Client: The target is a VWA domain-containing protein from Bacteroidota: MRIILLLADTQGWLNEMGSQVIHSIQTAAKKLFSNKTYRLSVTAFAHIIERHYYKTLRHPGTGKFDVSLSEILQLIKDAATIDPQPMKGSVYFKRSLALSTAIGINKNGESSHTLTVISDEAGNIITAYPE

The starting antibody Fv, numbered sequentially along each chain, is: VH: QVQLQESGPGLVAPSQSLSITCTVSGFSLTKYSVNWVRQPPGKGLEWLGMISLNGETSYNSALKSRLSISKDNSKSQVFLKMNSLHTDDTARYYCARMAAAGRNYWGQGTTVTVSS VL: DIVLTQSPASLSASVGETVTITCRASGNDLDFIAWYQQKQGKSPQLLVYYADILADGVPSRFSGSGSGTQYSLKINSLQPDDFGSYYCQHTLHGFTFGGGTKLEIK

Consultant: All structures and binding outcomes here are computed, not measured.

Client: The first candidate mutates L:aspartate 31 to histidine, in CDR-L1. The aspartate forms a salt bridge with the target's Arg51. What happens?

Consultant: The result is a large predicted loss, with no reliable binding pose. Histidine is mostly neutral, so it probably cannot replace the negative charge that pairs with arginine.

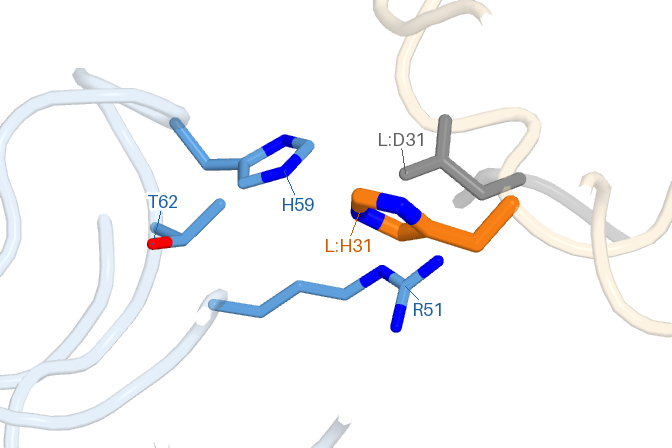
L:aspartate 31 to histidine near Arg51, His59 and Thr62, with the old side chain gray, the new one orange and target residues blue. These views use one predicted model apiece and draw its polar contacts as dashes; the discussion ignores those that don't recur across predictions.

Client: Taking unprefixed residues as the target's, H:Ser33 in CDR-H1 hydrogen-bonds to Glu121 through backbone and side chain, and L:His93 in CDR-L3 bonds backbone to backbone with Gly89. What about H:serine 33 to methionine with L:histidine 93 to phenylalanine?

Consultant: The pair is predicted to be severely damaging, and the complex cannot be placed with confidence. Methionine lacks the hydroxyl that suits a carboxylate, though either mutation could be responsible.

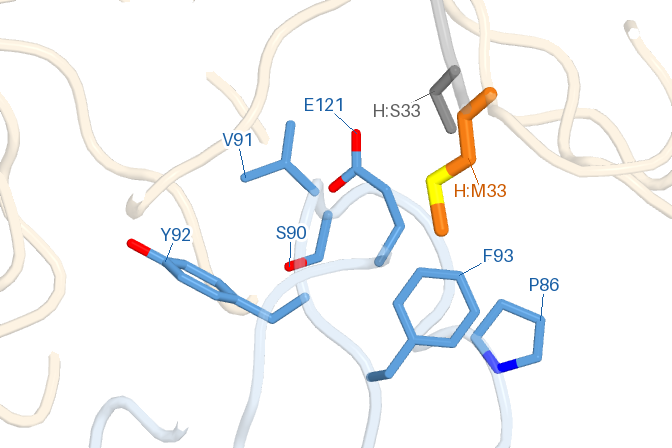
H:serine 33 to methionine, with Ser90, Val91 and Glu121.

Client: H:Gly102 in CDR-H3 has no consistent contact. How does H:glycine 102 to aspartate fare?

Consultant: It is predicted to be tolerated, without improvement, so the baseline stands. The aspartate only grazes Asp120, Ala122 and Asn124. Elsewhere, H:Ala101 meets Asn124 and L:Thr91 bonds to Tyr92, while L:Tyr50 loses its bond to Thr127; these shifts may cancel.

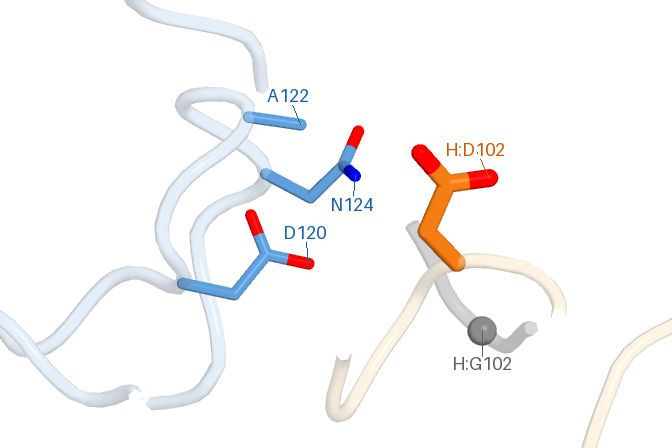
H:glycine 102 to aspartate, with Asp120, Ala122 and Asn124.

Client: And H:serine 33 to aspartate alone, at the residue bonded to Glu121?

Consultant: Predicted affinity decreases sharply, and no dependable pose emerges. A carboxylate now replaces a hydrogen-bond donor beside the negative Glu121, so repulsion is a likely cause.

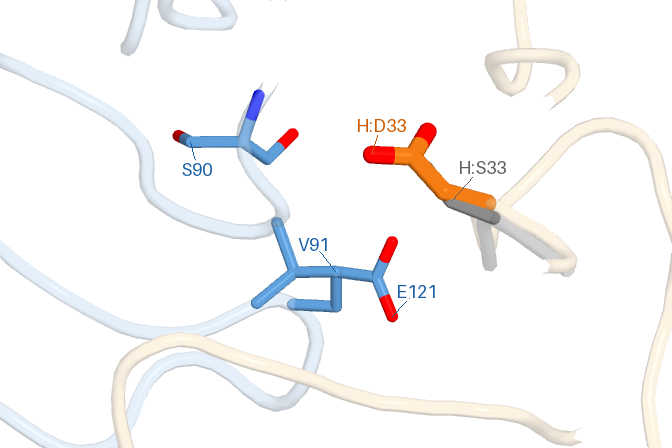
H:serine 33 to aspartate, overlaid on the earlier pose, with Ser90, Val91 and Glu121.

Client: What about L:histidine 93 to asparagine, where the backbone pairs with Gly89?

Consultant: That is a predicted gain and becomes the baseline. L:Asn93 keeps the Gly89 bond and adds a backbone bond to Lys88. Asparagine readily adopts turn conformations, which may help the two loops align.

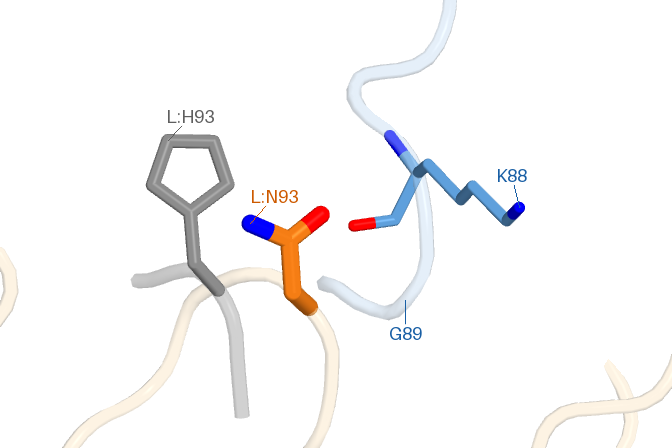
L:histidine 93 to asparagine, with Lys88 and Gly89.

Client: Nearby, L:Phe95 rests against Ser90 and Val91. What does L:phenylalanine 95 to histidine do?

Consultant: It is predicted to weaken binding. Histidine only brushes Gly89, Ser90 and Val91, although L:Thr91 gains a bond to Tyr92. The smaller, polar ring probably covers this patch less well.

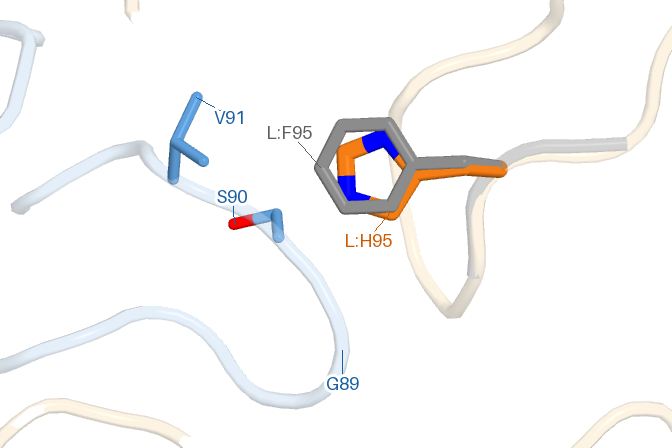
L:phenylalanine 95 to histidine, with the old binder overlaid on the new pose beside Gly89, Ser90 and Val91.

Client: Next come H:lysine 31 to glutamate and H:alanine 101 to glycine. The lysine skims Glu121; the alanine contacts Asn124 and bonds to Asp120 through its backbone.

Consultant: Predicted affinity increases, and both mutations enter the baseline. H:Glu31 makes a backbone bond to Lys36, H:Gly101 keeps the Asp120 bond, and H:Ala100 now lies against Asp120. Losing the methyl may let CDR-H3 settle closer, but neither mutation can be credited alone.

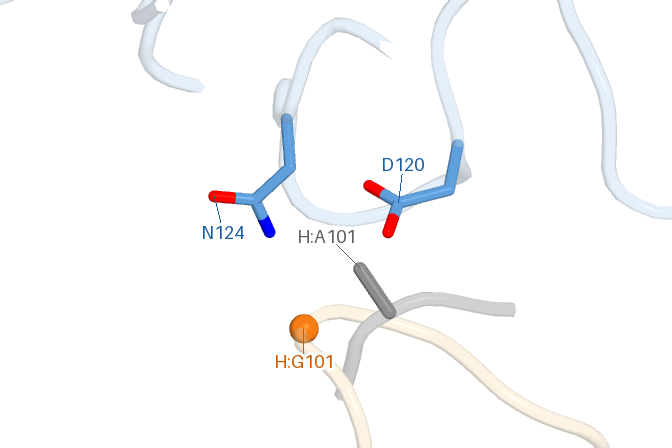
H:alanine 101 to glycine, with the old binder overlaid on the new pose beside Asp120 and Asn124.

Client: H:Tyr32 leans on Glu121, and H:Gly101 has that Asp120 bond. What of H:tyrosine 32 to tryptophan with H:glycine 101 to tyrosine?

Consultant: Together they bring a large predicted loss. Tryptophan covers Glu121 and Ala122, the new tyrosine reaches Asn124, and L:Tyr50 meets Arg51. However, the backbone bond and the H:Ala100 contact with Asp120 both disappear. Added bulk may push CDR-H3 away.

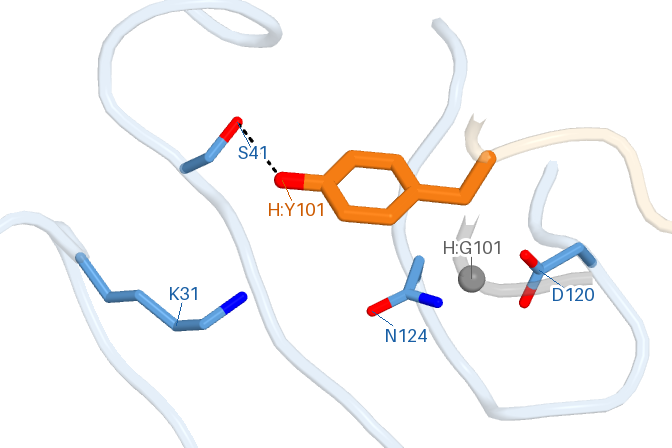
H:glycine 101 to tyrosine, with the target's Lys31, Ser41, Asp120 and Asn124.

Client: Suppose we combine H:serine 33 to asparagine, at the Glu121 contact, with L:phenylalanine 95 to tyrosine, against Ser90?

Consultant: This is predicted to weaken binding greatly, leaving the pose uncertain. Asparagine can donate hydrogen bonds, but perhaps not with serine's geometry. Tyrosine's extra hydroxyl could also be at fault.

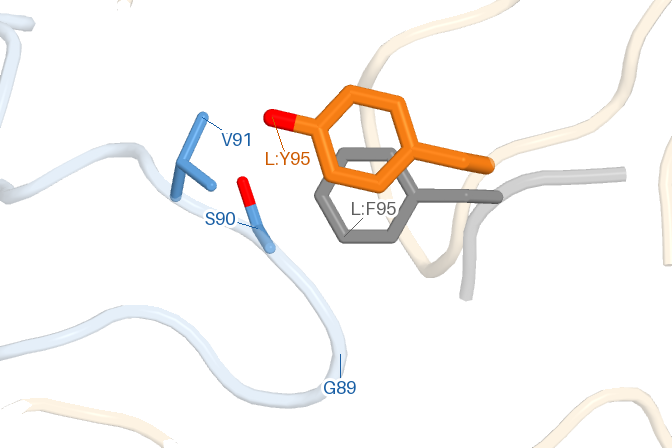
L:phenylalanine 95 to tyrosine, with Gly89, Ser90 and Val91.

Client: How about H:serine 33 to tyrosine with L:glycine 94 to glutamine? The serine holds Glu121, and the glycine pairs with the Gly89 backbone.

Consultant: The predicted loss is severe, with no trustworthy pose. Both mutations put large side chains where small residues make close hydrogen bonds, so crowding at either site is plausible.

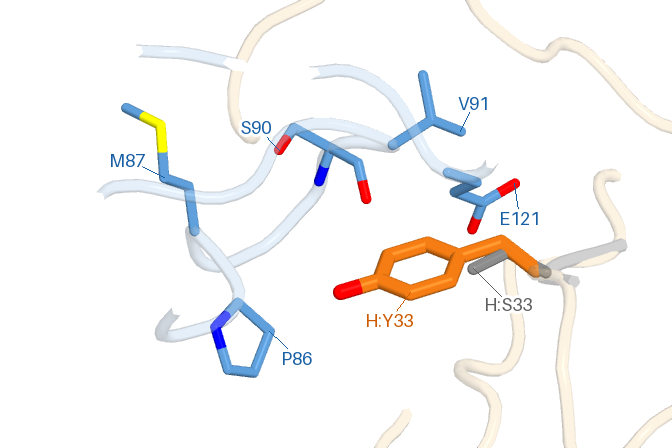
H:serine 33 to tyrosine, overlaid on the earlier pose, with Pro86, Ser90, Val91 and Glu121.

Client: H:Ser58 in CDR-H2 only just reaches Lys88 and Gly89. What follows from H:serine 58 to tyrosine?

Consultant: The mutation is predicted to be advantageous and joins the baseline. The ring lies against both residues. It probably fills space that serine left open, since a flat ring suits lysine's long carbon chain and glycine's exposed backbone.

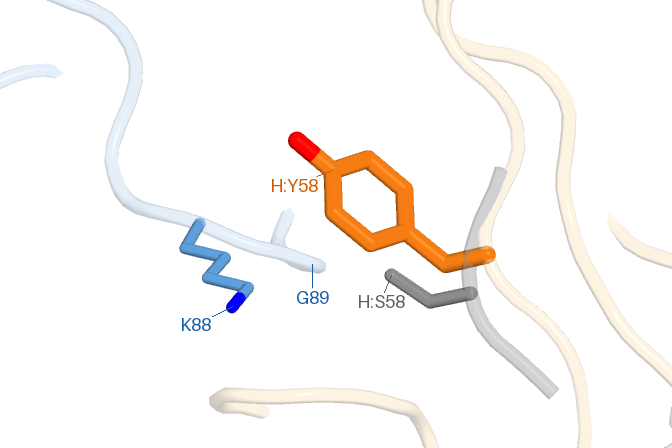
H:serine 58 to tyrosine, with Lys88 and Gly89.

Client: Now take H:serine 33 to proline with L:leucine 30 to phenylalanine. The serine bonds to Glu121, while the leucine has no regular partner.

Consultant: Predicted affinity decreases steeply, and the binder shifts. Proline, which has neither a backbone NH nor a hydroxyl, loses the Glu121 bonds and just grazes Ser90. L:Phe30 finds Lys107 and Tyr129, but H:Leu53 trades Phe93 for Pro86, and H:Gly101 releases Asp120. Proline is the likelier cause, though it is not isolated.

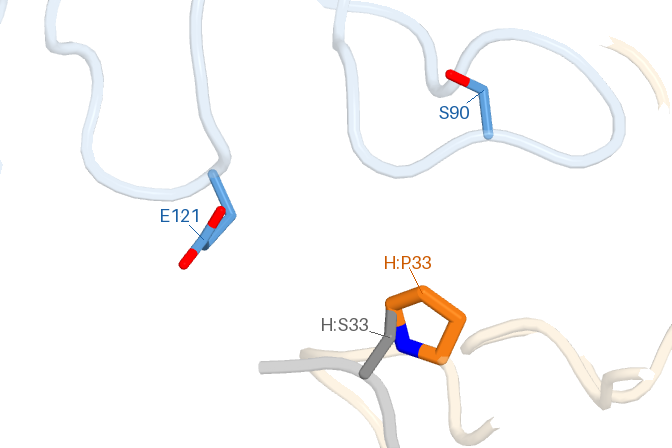
H:serine 33 to proline, with Ser90 and Glu121.

Client: In CDR-L2, L:Asp52 hydrogen-bonds to His47 and forms a salt bridge with Arg51. What about L:aspartate 52 to lysine?

Consultant: It is predicted to be highly damaging. Lysine pairs with Glu50 but gives up both original partners, and L:Phe32 loses Met87. Bringing a positive charge near Arg51 apparently costs more than the new salt bridge returns.

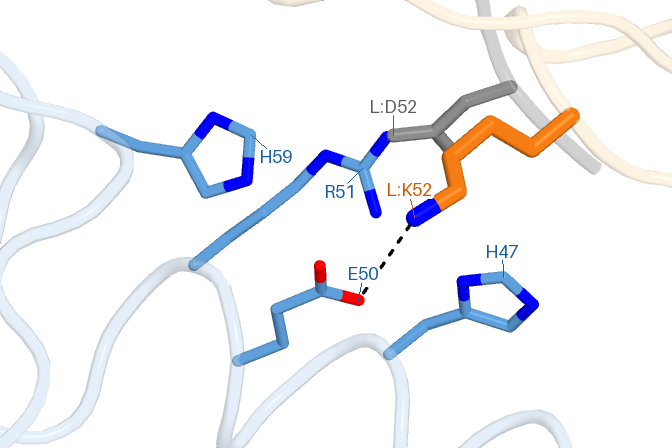
L:aspartate 52 to lysine, with His47, Glu50, Arg51 and His59.

Client: Neither L:Asp29 nor L:Leu30 keeps a stable contact. What happens with L:aspartate 29 to isoleucine and L:leucine 30 to aspartate?

Consultant: They are predicted to strengthen binding, and both carry forward. L:Asp30 forms a salt bridge with Lys107, while L:Ile29 still has no lasting partner. Moving the negative charge one position along plausibly explains the gain, although the isoleucine could also shape the loop.

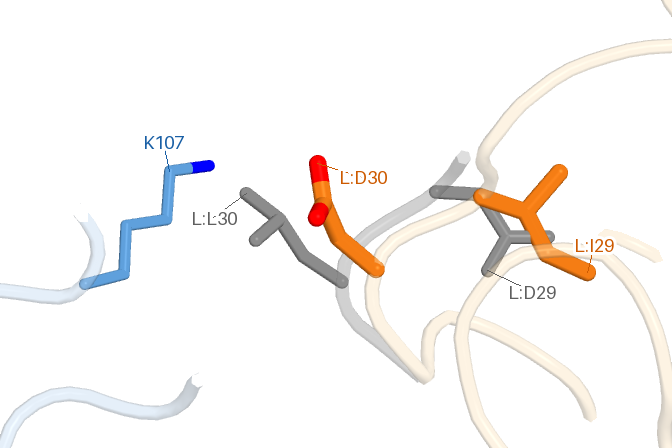
L:leucine 30 to aspartate and L:aspartate 29 to isoleucine, with Lys107.

Client: In this baseline, H:Glu31 lightly touches Lys36 and Glu121, and H:Met98 skims Val91. How about H:glutamate 31 to tryptophan with H:methionine 98 to tryptophan?

Consultant: That gives a predicted loss. H:Trp31 finds no firm contact, and H:Trp98 still only skims Val91. H:Ala100 and L:Tyr50 gain some packing, but H:Ser33 loses both Glu121 bonds. One or both rings may displace CDR-H1.

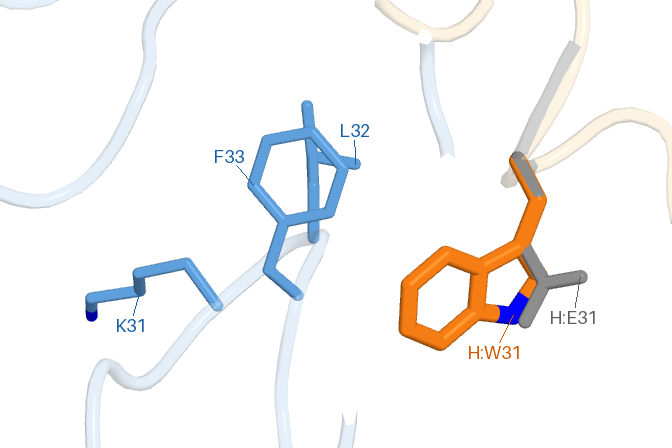
H:glutamate 31 to tryptophan, with the old binder overlaid on the new pose near the target's Lys31, Leu32 and Phe33.

Client: And H:tyrosine 32 to tryptophan with L:asparagine 93 to isoleucine? The tyrosine covers Glu121 and Ala122; the asparagine has backbone bonds to Lys88 and Gly89.

Consultant: Predicted affinity decreases as the pose moves. Tryptophan adds Lys36 to its contacts, but isoleucine loses both bonds and merely brushes Gly89. H:Met50 and L:Phe32 also lose their hold on that loop. Branched isoleucine may disfavor the turn, although tryptophan could contribute to the shift.

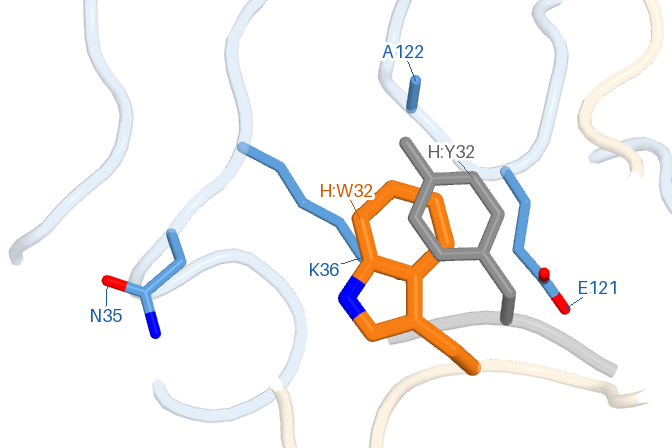
H:tyrosine 32 to tryptophan, with Asn35, Lys36, Glu121 and Ala122.

Client: L:Leu92 sits against Met87. What does L:leucine 92 to tyrosine do?

Consultant: It is predicted to weaken binding substantially. Tyrosine touches Met87 and Ser90, but the binder repositions. Despite new contacts with His47 and the Gly89 backbone, L:Asn93 loses Lys88, L:Phe32 loses Met87, and H:Met50 loses Gly89. The ring seems too large for the existing fit.

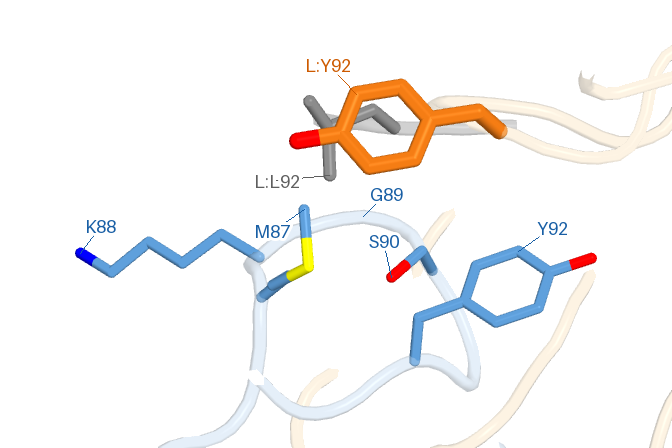
L:leucine 92 to tyrosine, with Met87, Lys88, Gly89, Ser90 and Tyr92.

Client: Which design comes out best overall?

Consultant: The baseline carrying H:Glu31, H:Tyr58, H:Gly101, L:Ile29, L:Asp30 and L:Asn93. It shows a large predicted gain over the start, with a confidently modelled interface. Its sequence is: VH: QVQLQESGPGLVAPSQSLSITCTVSGFSLTEYSVNWVRQPPGKGLEWLGMISLNGETYYNSALKSRLSISKDNSKSQVFLKMNSLHTDDTARYYCARMAAGGRNYWGQGTTVTVSS VL: DIVLTQSPASLSASVGETVTITCRASGNIDDFIAWYQQKQGKSPQLLVYYADILADGVPSRFSGSGSGTQYSLKINSLQPDDFGSYYCQHTLNGFTFGGGTKLEIK

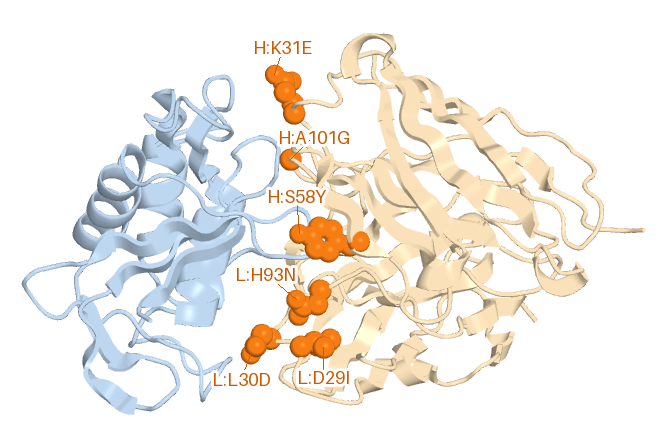
The final complex, with the target pale blue, the binder pale orange and side chains that differ from the start as orange spheres.

Client: So what does this target want from a binder?

Consultant: The predictions favor acidic light-chain residues facing its positive charges: L:Asp31 and L:Asp52 at Arg51, and L:Asp30 at Lys107. Along the loop from Met87 to Val91, they favor backbone pairing through L:Asn93 and L:Gly94, flanked by leucine at L:92 and aromatic rings at L:95 and H:58. Around Asp120 and Glu121, they favor small residues, with H:Ser33 donating hydrogen bonds and H:Gly101 offering its backbone, while H:Tyr32 packs alongside.

They disfavor removing the acids at Arg51, enlarging L:Leu92 to tyrosine, or putting histidine at L:95. Every candidate replacing H:Ser33 is predicted to bind far worse, though only aspartate appears alone. Extra bulk looks useful where it fills an open gap, as at H:58, and costly where it disturbs existing hydrogen bonds.